The binder, an antibody Fv, covered a mostly helical surface of a PIN domain-containing protein from Streptomyces acidiscabies. Leucine, isoleucine and aromatic side chains lay there among small glycine and alanine residues, forming a largely hydrophobic patch accompanied by charged aspartates and arginines.

Target sequence: MVIDTSSFVSPLSEGIREEGREQGRKEGLVEAGVHGLLFLLDRRGVEIPDSDRDLISSCTNLAALYRWFDRAITATTMDEVFAGDTSD

Starting design: VH: QVQLVQSGSEVKKPGASVTVSCKASGYTLDFYFIHWVRQAPGQGLEWIGWILMFSGRTNYGQKFEDRVSMTRETSISTAYMELRSLRSDDTAVYYCLTFIFGAHQLSDYWGQGTLVTVSS VL: DIQMTQSPSTLSASVGDRVTITCRASQTIKTSVAWYQQKPGKAPNILIYKSSNLANGVPARFSGGGSGTEFTLTISGLQPDDFATYYCQQDLGLSSTFGQGTKVEIK

All structures and binding outcomes described here were computed, and none came from an assay. Binder residues carry the prefix H: or L: for the heavy or light chain, and target residues carry none. Numbering is sequential along each chain and follows no antibody scheme.

In the starting model, CDR-H1 and CDR-H2 covered the region around target Leu29, Tyr66, Phe69 and Ile73, CDR-H3 lay against Phe39, and the light chain formed salt bridges with Asp42 and Arg43. Each candidate was made from the baseline, meaning the best design up to that point, and compared with it.

## Candidate 1: H:Leu29Phe

H:Leu29, in CDR-H1, had no consistent contact with the target. Introduced into the binder, H:Leu29Phe improved the predicted affinity and was carried forward. The phenylalanine made no lasting contact either, so the interface did not explain the gain. A larger side chain may have supported the loop from within.

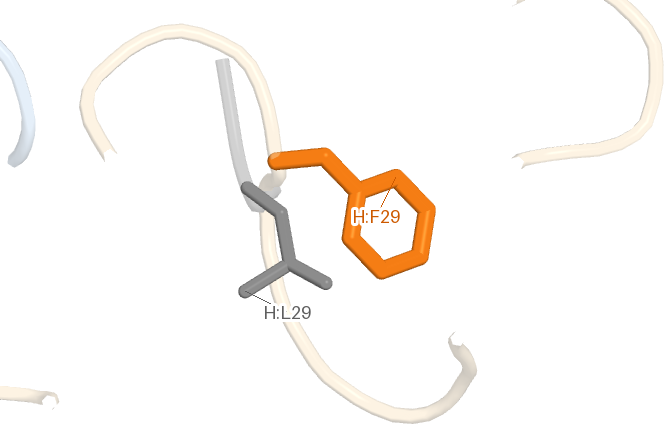
H:Leu29Phe, with the old side chain gray and the new one orange; target residues, blue in close-ups, were too distant to be drawn. Each close-up shows one of several predicted models, with close polar atoms joined by dashes; a bond that most other predictions lack is treated as absent in the text.

## Candidate 2: H:Thr28Pro

H:Thr28, also in CDR-H1, rested against target Leu29. H:Thr28Pro, when placed in the baseline, shifted modelled binding favorably and was kept. Proline touched the same leucine. Its nonpolar ring suits such a neighbor and restricts the backbone, which may have helped hold the loop in its binding shape.

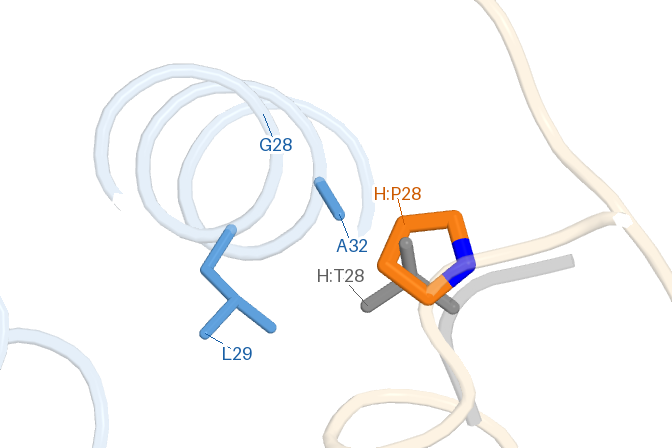
H:Thr28Pro beside target Gly28, Leu29 and Ala32.

## Candidate 3: H:Arg57Gln

H:Arg57, in CDR-H2, formed a salt bridge with target Asp70, hydrogen-bonded to its backbone and leaned on Ile73. Computationally, the binder carrying H:Arg57Gln bound comparably to the baseline, which stayed unchanged. Glutamine kept only the Ile73 contact. The polar links to Asp70 apparently added little, as can happen where water competes for charged groups.

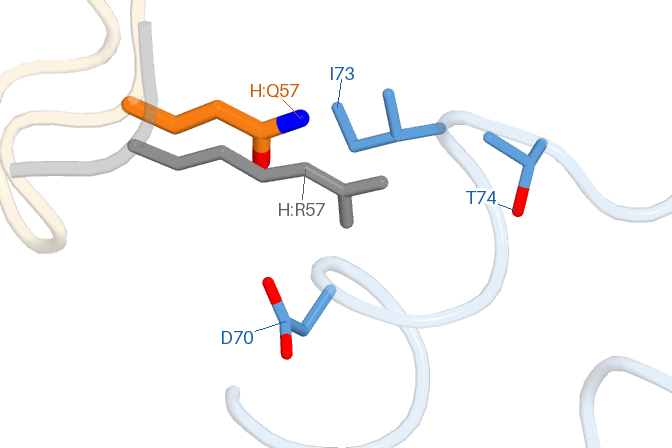
H:Arg57Gln with target Asp70, Ile73 and Thr74.

## Candidate 4: H:Phe101Tyr

H:Phe101, in CDR-H3, lay against target Phe39. H:Phe101Tyr was tried; binding rose, per the model, and the substitution joined the baseline. Tyrosine retained Phe39 and also reached Gly36. Glycine leaves a helix surface open to close approach, and the slightly longer side chain probably covered that space better.

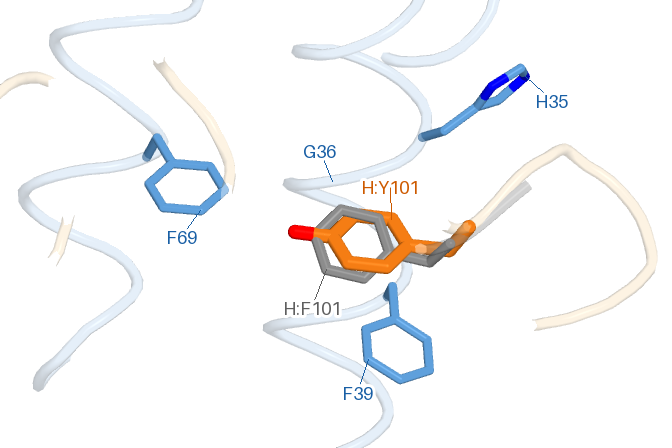
H:Phe101Tyr among target His35, Gly36, Phe39 and Phe69.

## Candidate 5: H:Phe54Val and L:Asp91Glu

H:Phe54, in CDR-H2, touched target Tyr66 and Phe69, while L:Asp91, in CDR-L3, lay against Arg43 in a salt bridge. H:Phe54Val and L:Asp91Glu were modelled together, and they appeared to impair binding severely. Neither was kept.

Glutamate preserved the Arg43 interactions, but valine reached only Tyr66, and H:Phe31 lost a contact with target Leu29. Reduced aromatic packing against Phe69 was a plausible cause, although neither substitution was tested alone.

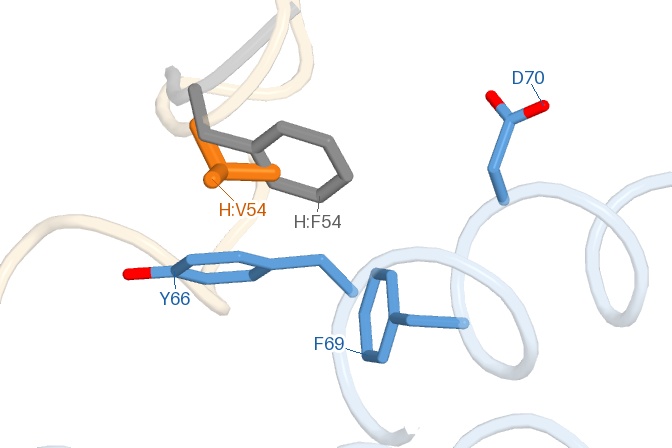
H:Phe54Val with target Tyr66, Phe69 and Asp70.

## Candidate 6: H:Phe33Leu and H:Gly102Gln

H:Phe33, in CDR-H1, sat against target Leu40 and Phe69; H:Gly102, in CDR-H3, had no regular partner. Introduced together, H:Phe33Leu and H:Gly102Gln greatly compromised the predicted affinity and were discarded. The binder could no longer be placed reliably, leaving its new contacts unknown. Either loss of the aromatic ring or loss of glycine's backbone freedom could have contributed.

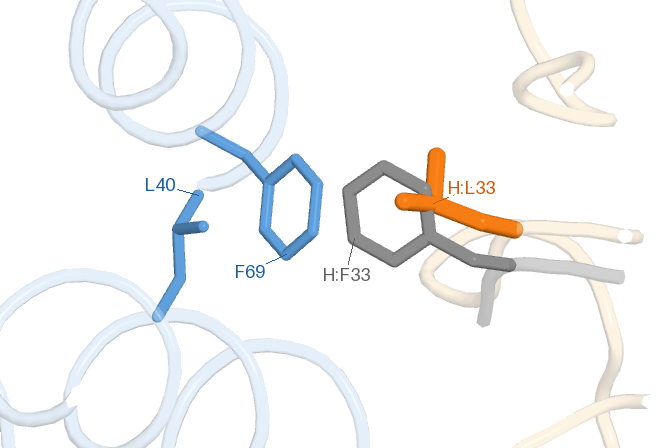
H:Phe33Leu with target Leu40 and Phe69.

## Candidate 7: H:Phe31Ile

H:Phe31, in CDR-H1, occupied a pocket formed by target Leu29, Ala32, Gly33, Leu62, Leu65, Tyr66 and Phe69. H:Phe31Ile, when placed in the baseline, shifted predicted binding very unfavorably and was dropped. No dependable bound structure emerged. Hydrophobicity alone seemed insufficient here, perhaps because a shorter, branched side chain could not fill the space of a flat ring.

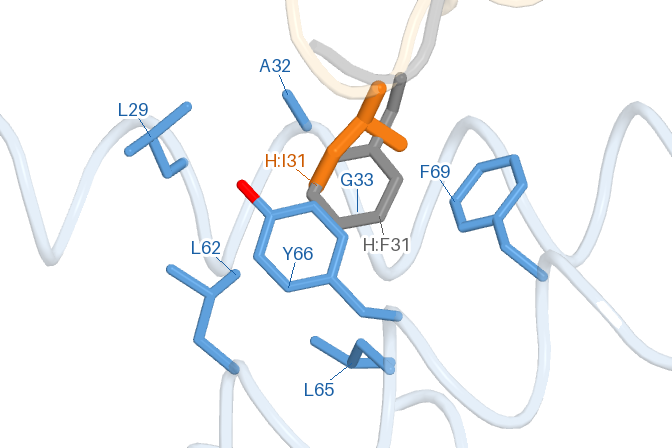
H:Phe31Ile among target Leu29, Ala32, Gly33, Leu62, Leu65, Tyr66 and Phe69.

## Candidate 8: H:Phe31Asn and H:Ala103His

H:Phe31 filled that same pocket, whereas H:Ala103, in CDR-H3, had no stable target contact. Computationally, the binder carrying H:Phe31Asn and H:Ala103His bound far less favorably than the baseline and was set aside. Its position on the target was uncertain. A small polar amide would probably be costly to bury among these nonpolar residues, though the histidine's share could not be separated.

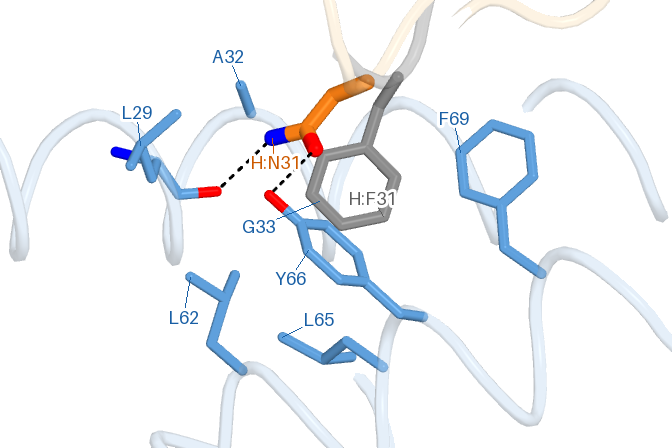
H:Phe31Asn with target residues including Leu29, Leu62, Tyr66 and Phe69.

## Candidate 9: H:Phe31Ile and H:Phe33Tyr

Both original rings touched target Phe69, H:Phe31 from its pocket and H:Phe33 from beside Leu40. H:Phe31Ile and H:Phe33Tyr were tried; binding dropped steeply, per the model, and the baseline stood. The complex was too uncertain to assign contacts. Since the isoleucine had already been very damaging alone, this showed only that the tyrosine did not rescue it.

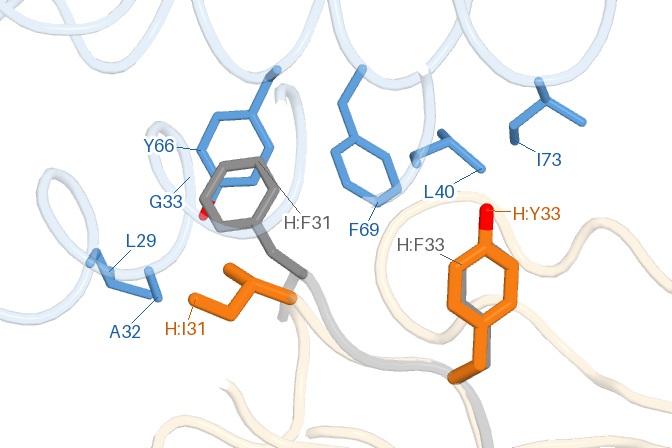
H:Phe31Ile and H:Phe33Tyr overlaid on the earlier design's pose, with target residues including Leu29, Leu40, Tyr66 and Phe69.

## Candidate 10: H:Phe31Trp

H:Phe31 bridged the helical stretches bearing target Leu29 and Phe69. The substitution modelled in this case was H:Phe31Trp, and it appeared to impair binding greatly. It was not retained.

Tryptophan touched the same pocket residues and added a hydrogen bond to the backbone of target Leu29. However, H:Asp30 lost its contact with that leucine, and H:Tyr32 lost target Ala32. The bulkier ring may have wedged its neighbors away, at a cost the hydrogen bond could not repay.

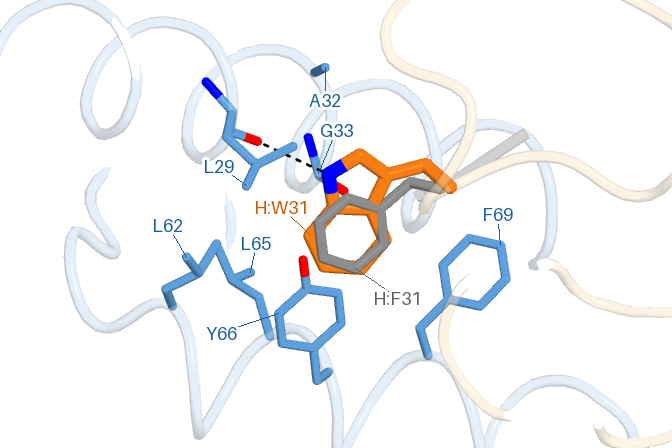
H:Phe31Trp among target Leu29, Ala32, Gly33, Leu62, Leu65, Tyr66 and Phe69.

## Candidate 11: H:Phe33Val

The H:Phe33 ring met target Leu40 and Phe69. Introduced alone, H:Phe33Val left the computed affinity heavily compromised and was rejected. The model gave no trustworthy arrangement of the complex. Valine was probably too short to replace the ring, a reading also consistent with the candidate that carried leucine here.

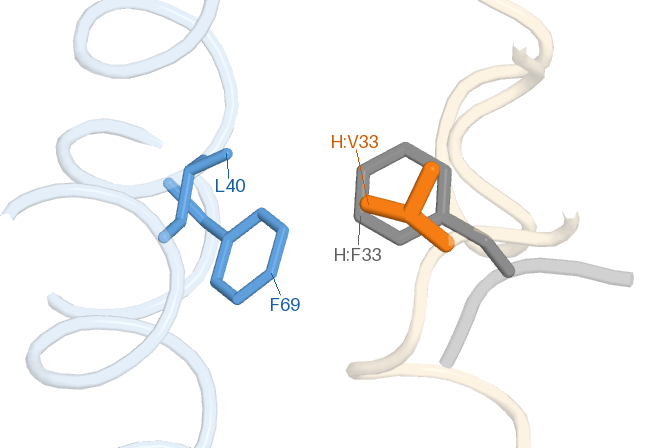
H:Phe33Val with target Leu40 and Phe69.

## Candidate 12: H:Asp30Met

H:Asp30, in CDR-H1, touched target Leu29 and Tyr66 and hydrogen-bonded to the tyrosine. H:Asp30Met, when placed in the baseline, shifted modelled binding unfavorably and was not adopted. Methionine kept the leucine contact but lost Tyr66 altogether. This suggested that a short, well-placed hydrogen-bond acceptor was worth more here than extra nonpolar surface.

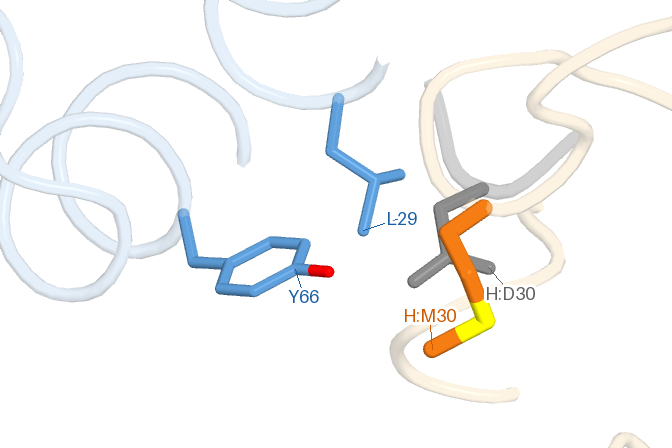
H:Asp30Met beside target Leu29 and Tyr66.

## Candidate 13: H:Phe99Leu and L:Ser96Glu

Neither H:Phe99 in CDR-H3 nor L:Ser96 in CDR-L3 had a persistent target contact. Computationally, the binder carrying H:Phe99Leu and L:Ser96Glu bound more favorably than the baseline, and both substitutions were carried forward.

The leucine still had no regular partner, but the glutamate formed a salt bridge with target Arg43. L:Asp91 exchanged its own bridge to that arginine for a hydrogen bond from its backbone, L:Ser32 bonded to the Arg43 backbone, and L:Leu92 met Arg44. H:Phe31 lost touch with target Leu29. The reorganized network around Arg43 may explain the gain, but an indirect effect of H:Phe99Leu could not be excluded.

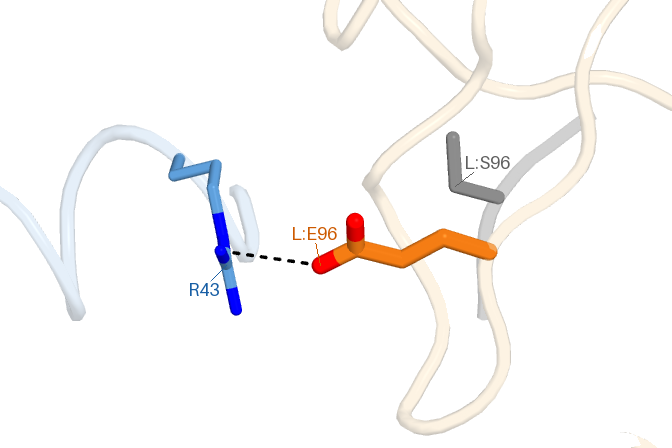
L:Ser96Glu with target Arg43.

## Candidate 14: L:Asp91Thr and L:Leu92Tyr

In CDR-L3, L:Asp91 touched target Arg43 and bonded to it through its own backbone, while L:Leu92 rested on Arg44. L:Asp91Thr and L:Leu92Tyr were tried; binding held steady, per the model, and neither was kept.

Threonine stayed against Arg43 and hydrogen-bonded to the arginine's backbone, whereas tyrosine only grazed Arg43 and Arg44. Elsewhere, H:Phe33 gained contact with Leu40, H:Leu99 with Phe39, and L:Lys30 with Gly45. The charge of L:Asp91 seemed dispensable, perhaps because L:Glu96 now supplied the salt bridge.

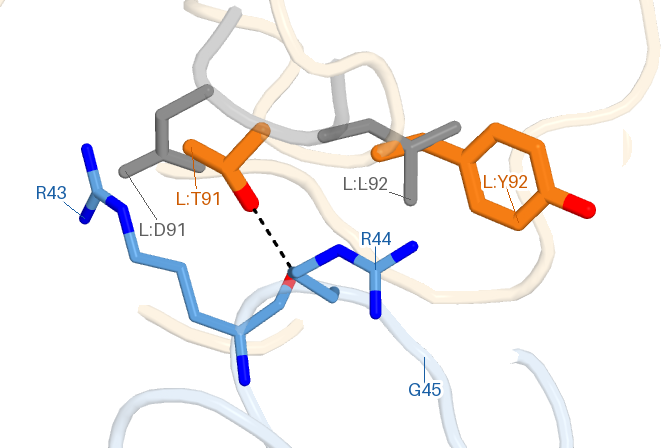
L:Asp91Thr and L:Leu92Tyr with target Arg43, Arg44 and Gly45.

## Candidate 15: H:Ala103Ser and L:Leu92Ile

In this baseline H:Ala103 touched target His35, and L:Leu92 touched Arg44. The pair modelled was H:Ala103Ser with L:Leu92Ile, and it appeared to leave binding unaffected, so the baseline remained. Each new residue kept its predecessor's partner, probably because neither changed much in size.

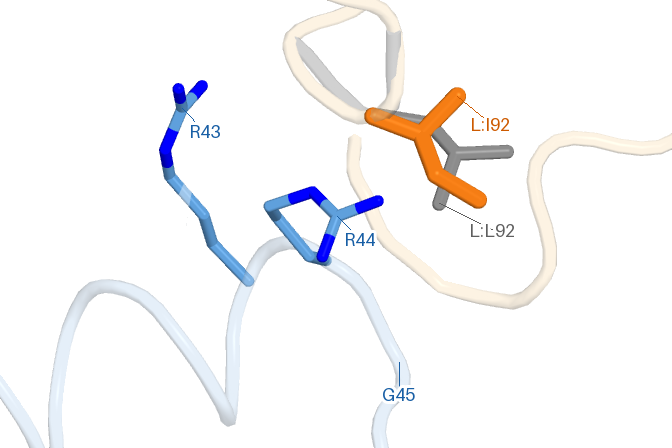
L:Leu92Ile with target Arg43, Arg44 and Gly45.

## Candidate 16: H:Phe31Gln

H:Phe31 was still surrounded by target Ala32, Gly33, Leu62, Leu65, Tyr66 and Phe69. Introduced into the binder, H:Phe31Gln severely compromised the predicted affinity and was discarded. The binding geometry could not be established. A flexible polar side chain presumably offered neither the shape nor the hydrophobic surface that this pocket favored.

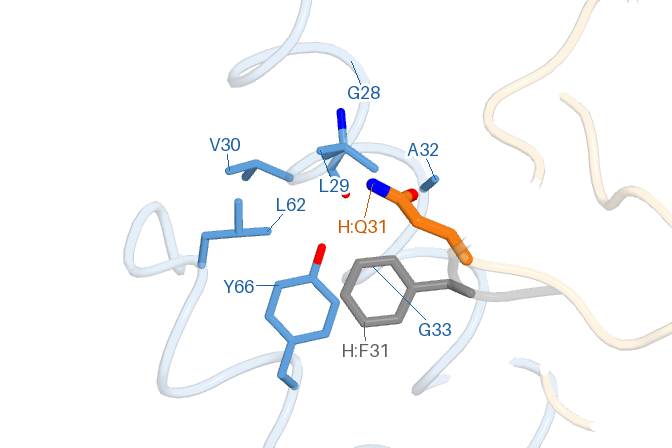
H:Phe31Gln overlaid on the earlier design's pose, with target residues including Leu29, Ala32, Gly33, Leu62 and Tyr66.

## Candidate 17: L:Gly93Asp

L:Gly93, in CDR-L3, made no sustained contact with the target. L:Gly93Asp, when placed in the baseline, left predicted binding about where it was and was not taken up. Aspartate found no partner either. L:Leu94 gained contact with Arg44, while H:Tyr101 lost His35 and L:Asp91 lost its backbone hydrogen bond to Arg43. These shifts may have roughly cancelled.

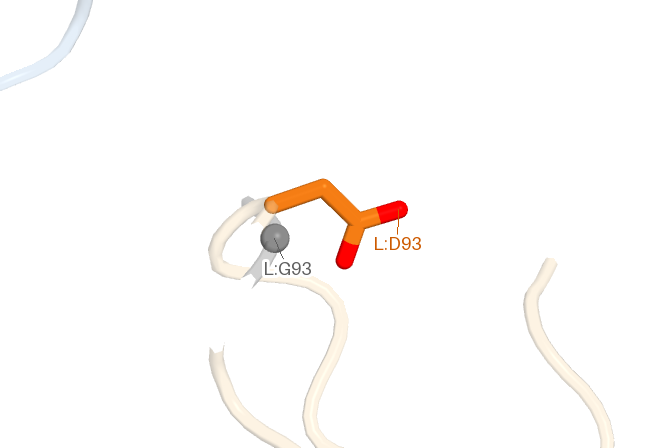
L:Gly93Asp, with no target residue near enough to be drawn.

## Candidate 18: H:Asp30Glu and H:Tyr101Phe

H:Asp30 lay against target Leu29 and Tyr66, hydrogen-bonding to the latter, and H:Tyr101 covered His35, Gly36 and Phe39. Computationally, the binder carrying H:Asp30Glu and H:Tyr101Phe bound much less favorably than the baseline, and both were dropped.

Glutamate merely brushed the aspartate's partners and lacked the hydrogen bond. Phenylalanine lost Gly36, although H:Phe33 gained Leu40. Both substitutions may have contributed, since one reversed the favorable change of candidate 4 and the other, like H:Asp30Met, removed the bond to Tyr66.

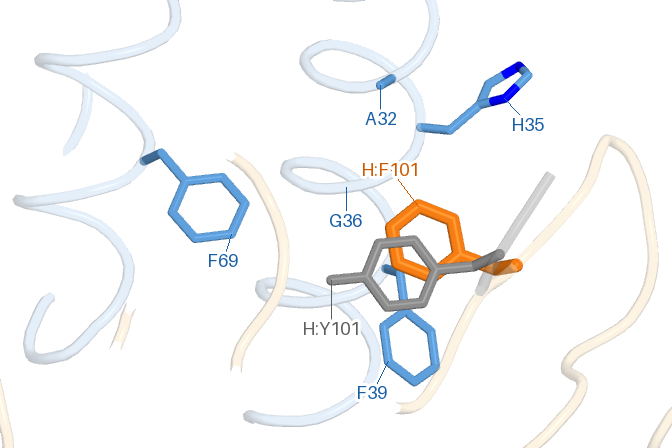
H:Tyr101Phe with target Ala32, His35, Gly36, Phe39 and Phe69.

## The resulting design

Candidate 13 was the best design overall, with far better predicted binding than the start and a confidently modelled interface. It carried H:Thr28Pro, H:Leu29Phe, H:Phe99Leu, H:Phe101Tyr and L:Ser96Glu.

Final design: VH: QVQLVQSGSEVKKPGASVTVSCKASGYPFDFYFIHWVRQAPGQGLEWIGWILMFSGRTNYGQKFEDRVSMTRETSISTAYMELRSLRSDDTAVYYCLTLIYGAHQLSDYWGQGTLVTVSS VL: DIQMTQSPSTLSASVGDRVTITCRASQTIKTSVAWYQQKPGKAPNILIYKSSNLANGVPARFSGGGSGTEFTLTISGLQPDDFATYYCQQDLGLSETFGQGTKVEIK

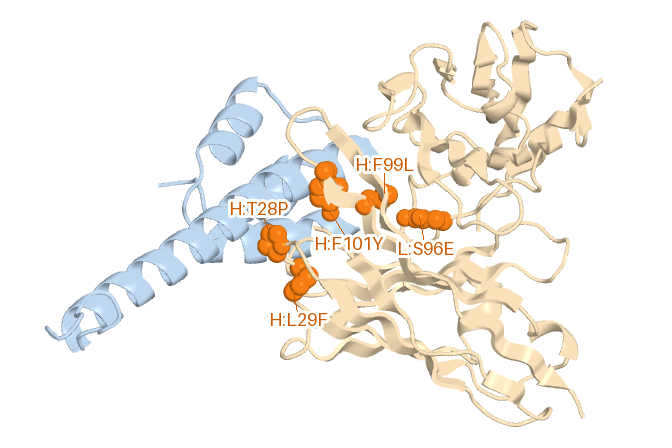
The whole final complex, with the target pale blue, the binder pale orange and side chains that differ from the start as orange spheres.

## What the predictions favored

The predictions favored an aromatic core against the target's hydrophobic helices. Its clearest requirement was H:Phe31, in the pocket running from Ala32 and Gly33 to Tyr66 and Phe69. They also favored H:Phe33 against Phe69, H:Tyr101 over Gly36 and Phe39, and the short acceptor H:Asp30 beside Tyr66. H:Pro28 and H:Phe29 helped, possibly by shaping CDR-H1. Support for a ring at H:Phe54, and for L:Glu96 facing Arg43 together with H:Leu99, came only from paired substitutions.

There was more latitude at H:Arg57 and L:Gly93 and, in the pairs tested with L:Glu96 present, at H:Ala103, L:Asp91 and L:Leu92. The changes to avoid, by these predictions, were aliphatic, polar or bulkier replacements for H:Phe31, smaller side chains in place of H:Phe33 and probably H:Phe54, and longer replacements for H:Asp30 that gave up its hydrogen bond to Tyr66.